The target is the antitoxin SocA-like Panacea domain-containing protein from Fusobacterium necrophorum.

Target sequence: MNKHKKLFKICSMIQTLMPDTENIVKSKSLYIIQAYHLLLYDIPAFEETIEAWMYGPSVEKAVLFFKFPEMYDYSDLSEELKNIITNVCDSLKNIPPHVLVWYMMNLETYKKHWISNKKYKYDAVNYVIPIEEIKKYHKKIYEETGSYFPPLKRMKGD

Starting binder sequence: NKKELRREFAALADLAEIVFLILRARKDGKPDLDEEIIKYAKRYKNNPHIYQPLYHIFRNGDDPDDPEFREEFEEYMDELDKKFDDILEELMK

Folding the sequences together gives this model.
């Protein structure tokens, strides 16, 4: 519990800003927040690993949080992190869940680490998406497009 | 029609998360967490595609690596994954 406190503050802020949004959207927002924070500040927003799950990149403790919310006071998060969370939530709060899930499953960082050659396809052990690869991928996207995340048209195979 | 498909999609996505949380809790030897996730899953008790697979997962003593468990579980998850893909394709039209 104590070691996940910062993550739970981030999740509490997400829950406050997107109270009527589906859990899957709230869960996927963690990848986006981490990616922006890594690119802007060169350190992670949270220490918990992001894993490639069946339907997109996931942070296990955040997935659990949104099913059993136990709210934390998040007032002491940095202003920089709060700004990222606010902007991400504003972008996502009305997104149809299938659009976001489709988008997240098409990120190269996810596809590289969602490996179908496990002993069991639906194993409880999922591959970690290293933060260095998240940083590298989204930096490359920024250099190519001026945006940290690939545009939707590029992902549909324009 | 698309409103119903969006609702079903969100439920299937939530189910996939529930399933992986249960599998992880059992591998980690955390029966209290297993029970809490089952309690949450009762929100889907009227959806057999959600509730029936959780019944199979919750059989007492089931090892996630037991061959009989794995065969039944993999078959169900393949059906769920196909339904998920079909709904996603329809919604992305």

Every structure and every effect on binding described here is computed, not measured.

## Candidate 1: positions 21 and 70

The starting binder, the first baseline, receives valine in place of Leu21 and tyrosine in place of Arg70. Predicted affinity is far lower. In the baseline, Leu21 nestles among target Trp53, Val63, Leu64 and Lys67, while Arg70 lies against target Tyr120 and hydrogen-bonds to the backbone of target Tyr122. The candidate cannot be placed reliably on the target, so there are no new contacts to interpret.

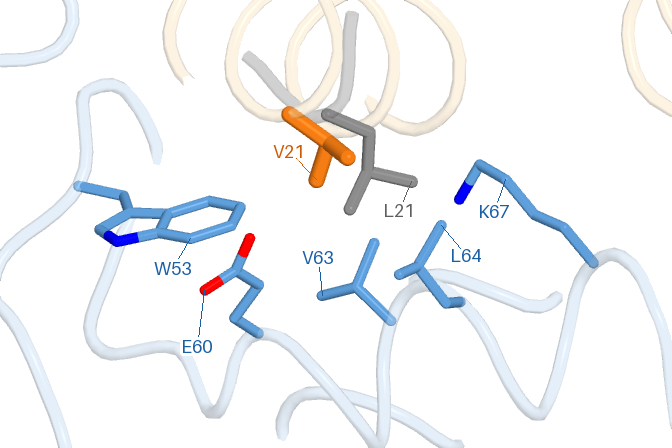
Valine in place of binder Leu21 near target Trp53, Val63, Leu64 and Lys67, with the old side chain gray, the new one orange and target residues blue. Only one of the repeated predictions is pictured each time, with dashes for its possible hydrogen bonds; the text follows the consensus of the predictions, so the two can differ.

## Candidate 2: positions 27 and 85

With arginine in place of Lys27 and methionine in place of Asp85, the binder outperforms the baseline in silico. Lys27 rested against target Ala124, whereas arginine forms a salt bridge with target Asp123 and touches Val125. Asp85 had no lasting contact, and methionine grazes target Met105. The new charge pair is a plausible source of the gain, though neither substitution is tested alone. Both carry forward into the new baseline.

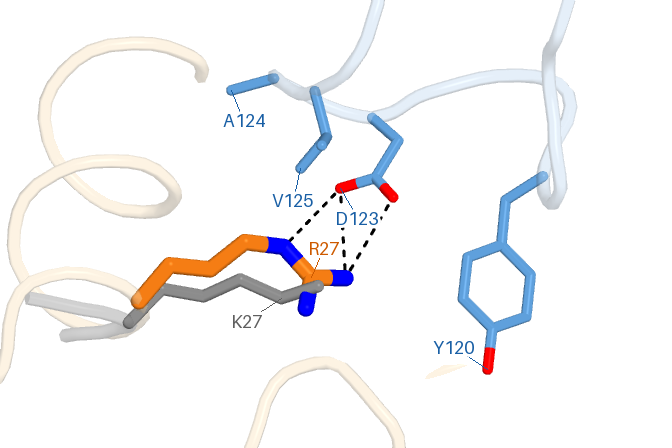
Arginine in place of binder Lys27, near target Asp123, Ala124 and Val125.

## Candidate 3: positions 24 and 70

Phenylalanine in place of Arg24, with isoleucine in place of Arg70, is predicted to diminish binding. Arg24 formed salt bridges with target Glu51 and Glu60 and a hydrogen bond to the target's Ala124 backbone. Phenylalanine can make none of these and leans on target Trp53 instead, while Ile70 loses hold of the target. The added aromatic contact apparently cannot repay these losses.

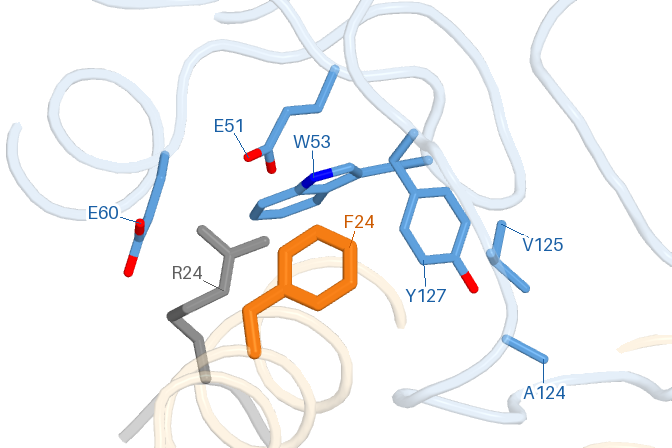
Phenylalanine in place of binder Arg24, near target Glu51, Trp53, Glu60 and Ala124.

## Candidate 4: positions 37 and 78

Leucine in place of Ile37 and lysine in place of Asp78 leave predicted affinity about the same. Leu37 meets target Phe68 more fully. Lys78 still lies against target Tyr122 but gives up aspartate's hydrogen bond to it and the salt bridge with target Lys121. Either the effects offset each other or both are minor, and the baseline stands.

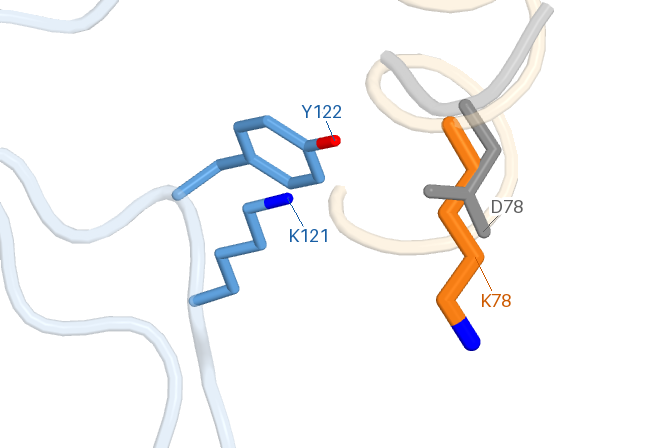
Lysine in place of binder Asp78, beside target Lys121 and Tyr122.

## Candidate 5: positions 21 and 84

This candidate has methionine in place of Leu21 and glutamine in place of Phe84, and it underperforms by a wide margin in silico. Met21 reaches the same target residues as leucine, so its contacts do not explain the drop. Phe84 spanned target Tyr55 and Val101, but glutamine keeps only Tyr55. A polar amide probably suits that hydrophobic surface less well.

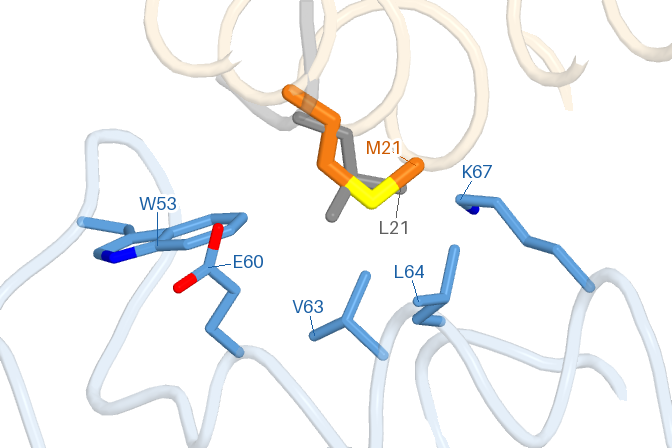
Methionine in place of binder Leu21, among target Trp53, Val63, Leu64 and Lys67.

## Candidate 6: positions 17 and 84

With leucine in place of Glu17 and glutamine in place of Phe84, predicted affinity is lower. Leucine keeps contact with target Ile24 and Val63 and adds Trp53, but forfeits glutamate's hydrogen bond to target Ser27 and salt bridge with Lys67. Gln84 again misses target Val101. The drop is smaller than in candidate 5, which shares Gln84, suggesting that Met21 is tolerated less well than Leu17.

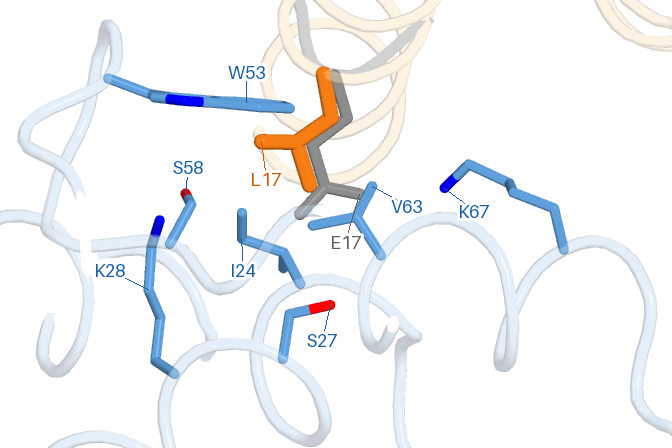
Leucine in place of binder Glu17, near target Ile24, Ser27, Trp53, Val63 and Lys67.

## Candidate 7: positions 40 and 78

Arginine in place of Tyr40, together with phenylalanine in place of Asp78, is predicted to diminish binding sharply. Tyr40 covered target Lys67 and Phe68 and hydrogen-bonded to Asn23, whereas arginine offers only a hydrogen bond to the target's Lys67 backbone. Phe78 abandons target Lys121 and Tyr122 and merely brushes Tyr120. Since candidate 4 tolerates losing Asp78's polar bonds, the likelier costs are the missing tyrosine ring or the lost packing against Tyr122.

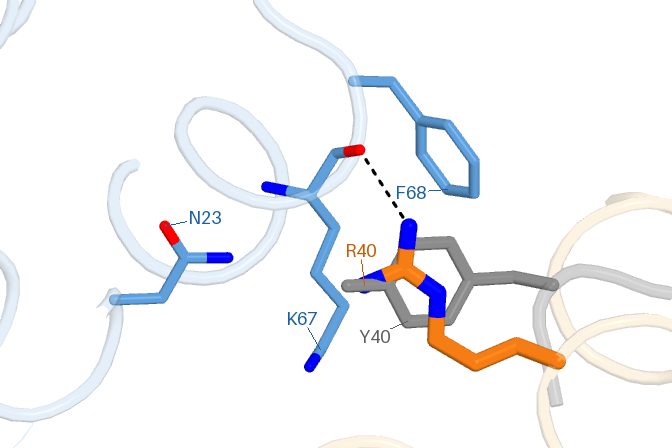
Arginine in place of binder Tyr40, near target Asn23, Lys67 and Phe68.

## Candidate 8: positions 20 and 36

Given tyrosine in place of Phe20 and serine in place of Glu36, the binder performs much like the baseline in silico. Tyrosine keeps the ring against target Trp53, Met54, Asp123 and Ala124, losing Trp114 but adding a hydrogen bond to the Met54 backbone. Either residue at binder position 36 only skims target Phe68. The site seems to accept both rings, and neither substitution is kept.

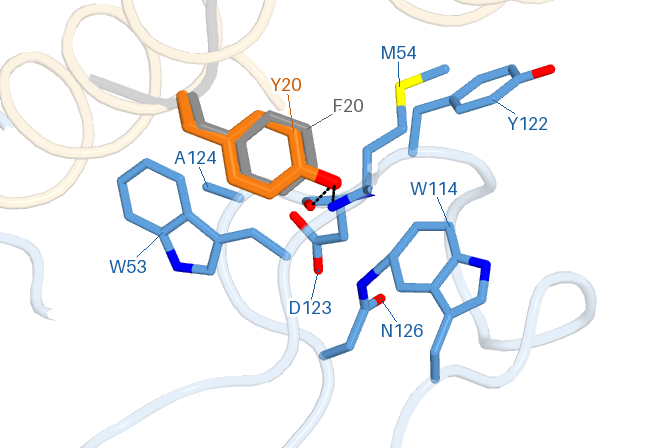
Tyrosine in place of binder Phe20, among target Trp53, Met54, Trp114, Asp123 and Ala124.

## Candidate 9: positions 81 and 93

Here the binder carries glutamate in place of Asp81 and proline in place of Lys93. Its predicted affinity is lower. The longer acid keeps target Met54 and gains a hydrogen bond to Trp114 and a salt bridge with Lys118, but loses aspartate's hydrogen bond to target Tyr55. Binder position 93 stays clear of the target either way. The contacts give no clear explanation, a reminder that extra interactions need not mean a better fit.

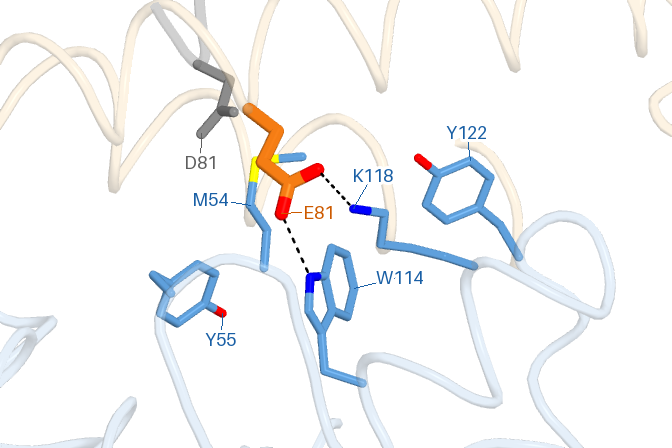
Glutamate in place of binder Asp81, near target Met54, Tyr55, Trp114 and Lys118.

## Candidate 10: positions 17 and 85

With arginine in place of Glu17 and alanine in place of Met85, the binder badly underperforms in silico. Arginine preserves the hydrogen bond to target Ser27, but loses the salt bridge with Lys67 and brings positive charge close to target Lys28. Ala85 gives up a light touch on target Met105. Repulsion at position 17 is a reasonable suspect, though the substitutions are not separated.

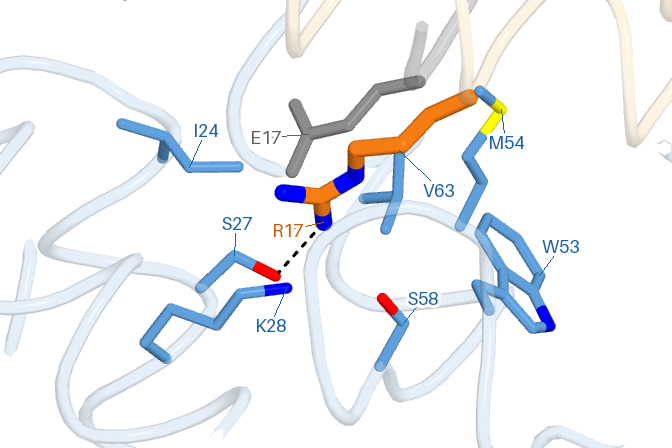
Arginine in place of binder Glu17, near target Ile24, Ser27, Lys28 and Trp53.

## Candidate 11: positions 17 and 70

Lysine in place of Glu17 and isoleucine in place of Arg70 make predicted affinity far lower. No dependable bound structure emerges. Judging from the baseline, lysine would put positive charge where glutamate pairs with target Lys67, and isoleucine could not make arginine's hydrogen bond to the target's Tyr122 backbone.

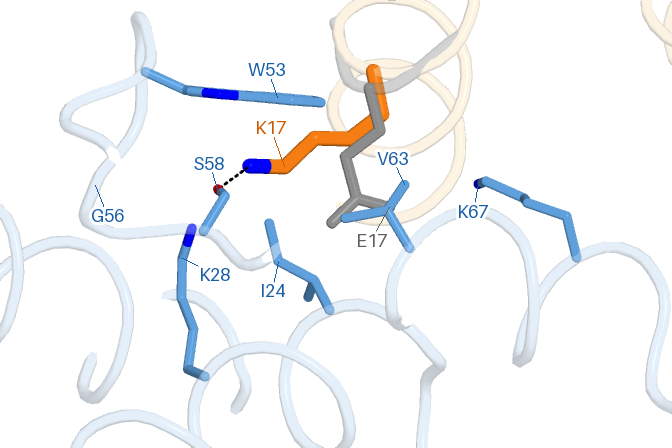
Lysine in place of binder Glu17, near target Lys28, Trp53, Val63 and Lys67.

## Candidate 12: positions 21 and 74

Isoleucine in place of Leu21, paired with tyrosine in place of Glu74, is predicted to diminish binding greatly. Isoleucine keeps target Trp53, Val63 and Leu64 but misses Lys67. Tyr74 retains contact with target Tyr122 and adds hydrogen bonds to Asp123 and the Lys119 backbone, while binder Phe20 loses target Asp123 and Ala124. Valine, methionine and isoleucine at position 21 all accompany large drops, suggesting that leucine's shape matters, though each comes with another substitution.

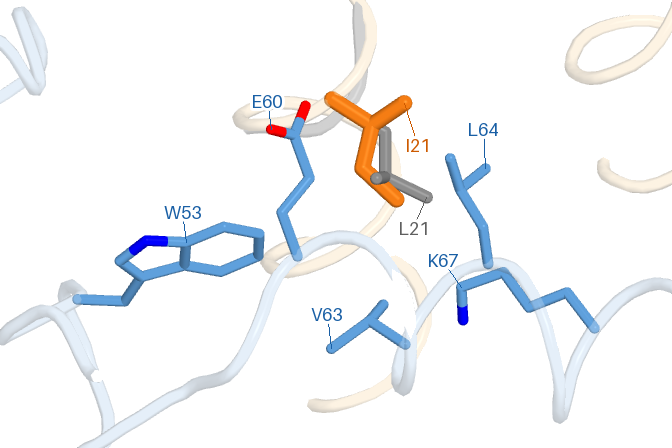
Isoleucine in place of binder Leu21, among target Trp53, Val63, Leu64 and Lys67.

## Candidate 13: positions 10 and 73

Methionine in place of Ala10, with leucine in place of Phe73, is predicted to boost binding. Alanine scarcely reached target Glu22, but methionine extends across Glu22, Ile24 and Pro97, while binder Ala13 and Glu17 lose contact with Ile24. Leu73 touches target Tyr122 more lightly than phenylalanine did. Filling the space around position 10 is the likelier benefit, although it is not isolated. This pair joins the baseline.

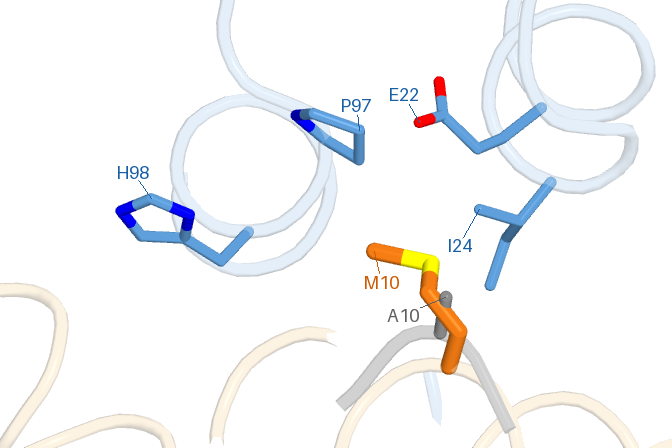
Methionine in place of binder Ala10, near target Glu22, Ile24 and Pro97.

## Candidate 14: positions 17 and 64

With serine in place of Glu17 and glutamate in place of Pro64, predicted affinity is essentially unchanged. Serine stays against target Trp53, loses Val63 and replaces the salt bridge to target Lys67 with a hydrogen bond. Binder position 64 still only grazes target Tyr120. A polar partner for Lys67 may therefore suffice without a negative charge. The baseline is retained.

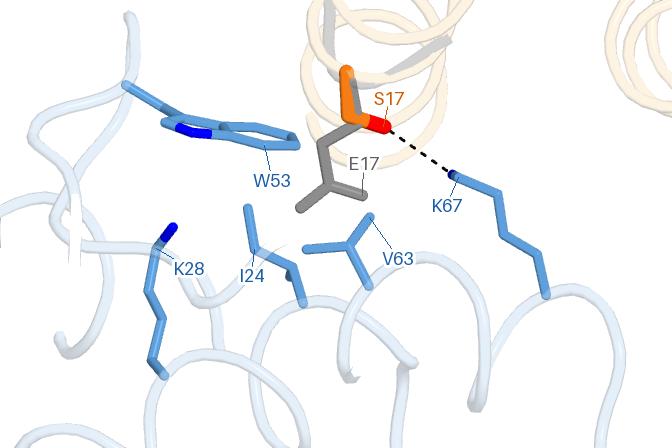
Serine in place of binder Glu17, near target Trp53, Val63 and Lys67.

## Candidate 15: positions 16 and 65

Valine in place of Ala16 and glutamate in place of Asp65 roughly match the baseline in silico. Valine meets target Met54 and Tyr55 as alanine did. Glutamate keeps the hydrogen bond to target Tyr120, lies against its side chain and adds a salt bridge with Lys119. Meanwhile binder Arg27 loses its salt bridge with target Asp123, perhaps cancelling the gain. Neither substitution carries forward.

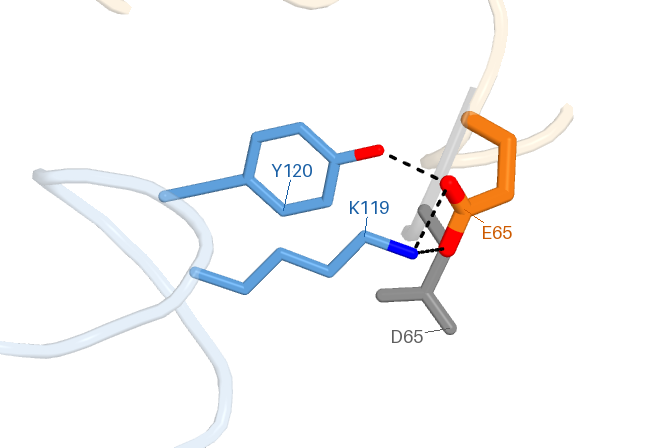
Glutamate in place of binder Asp65, beside target Lys119 and Tyr120.

## Candidate 16: positions 23 and 70

With isoleucine in place of both Leu23 and Arg70, predicted affinity is much lower. Binder position 23 remains in glancing contact with target Tyr122. Ile70 loses arginine's hold on target Tyr120 and the Tyr122 backbone, and binder Phe20 slips off target Met54 and Trp114. Every candidate lacking Arg70 underperforms in silico, which suggests that it anchors this target loop.

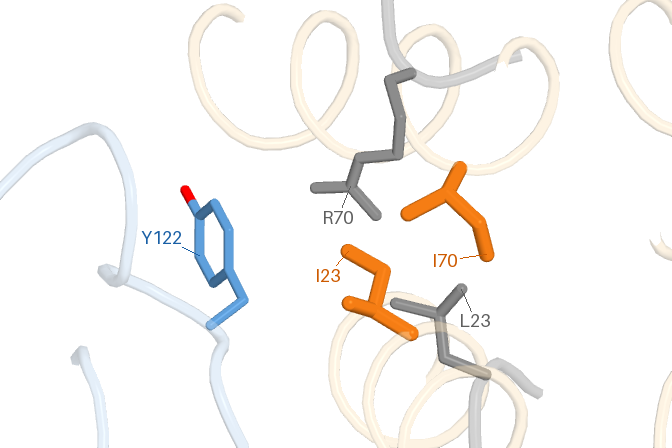
Isoleucine in place of binder Arg70 and Leu23 near target Tyr122, with the old binder laid onto the new pose.

## The final design and the target's preferences

The best design overall is candidate 13, which carries Met10, Arg27, Leu73 and Met85. Its predicted affinity is far higher than the starting binder's, and its interface is modelled with confidence.

Final binder sequence: NKKELRREFMALADLAEIVFLILRARRDGKPDLDEEIIKYAKRYKNNPHIYQPLYHIFRNGDDPDDPEFREELEEYMDELDKKFMDILEELMK

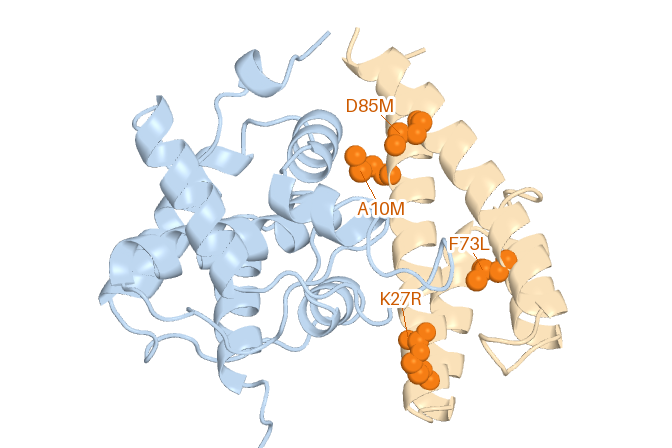
The final complex, with the target pale blue, the binder pale orange and side chains that differ from the start as orange spheres.

Substitutions come in pairs here, so preferences at single positions are inferences. On the binder's first helix, the predictions favor leucine at 21 against target Trp53, Val63 and Leu64, an aromatic ring at 20 beside target Trp53 and Met54, and a long hydrophobic side chain at 10 reaching target Ile24 and Pro97. Elsewhere they favor keeping binder Tyr40 over target Lys67 and Phe68, and binder Phe84 across target Tyr55 and Val101.

Around these hydrophobic contacts, the predictions favor arginine at binder position 24 for target Glu51 and Glu60, at 27 for target Asp123, and at 70 for target Tyr120 and the Tyr122 backbone. Binder position 17 suits glutamate or serine facing target Lys67, and 81 appears to prefer aspartate beside target Tyr55.

They disfavor positive charge at binder position 17, even conservative replacements of Leu21, glutamine at 84, and exchanging Arg24 or Arg70 for side chains that cannot keep their polar bonds.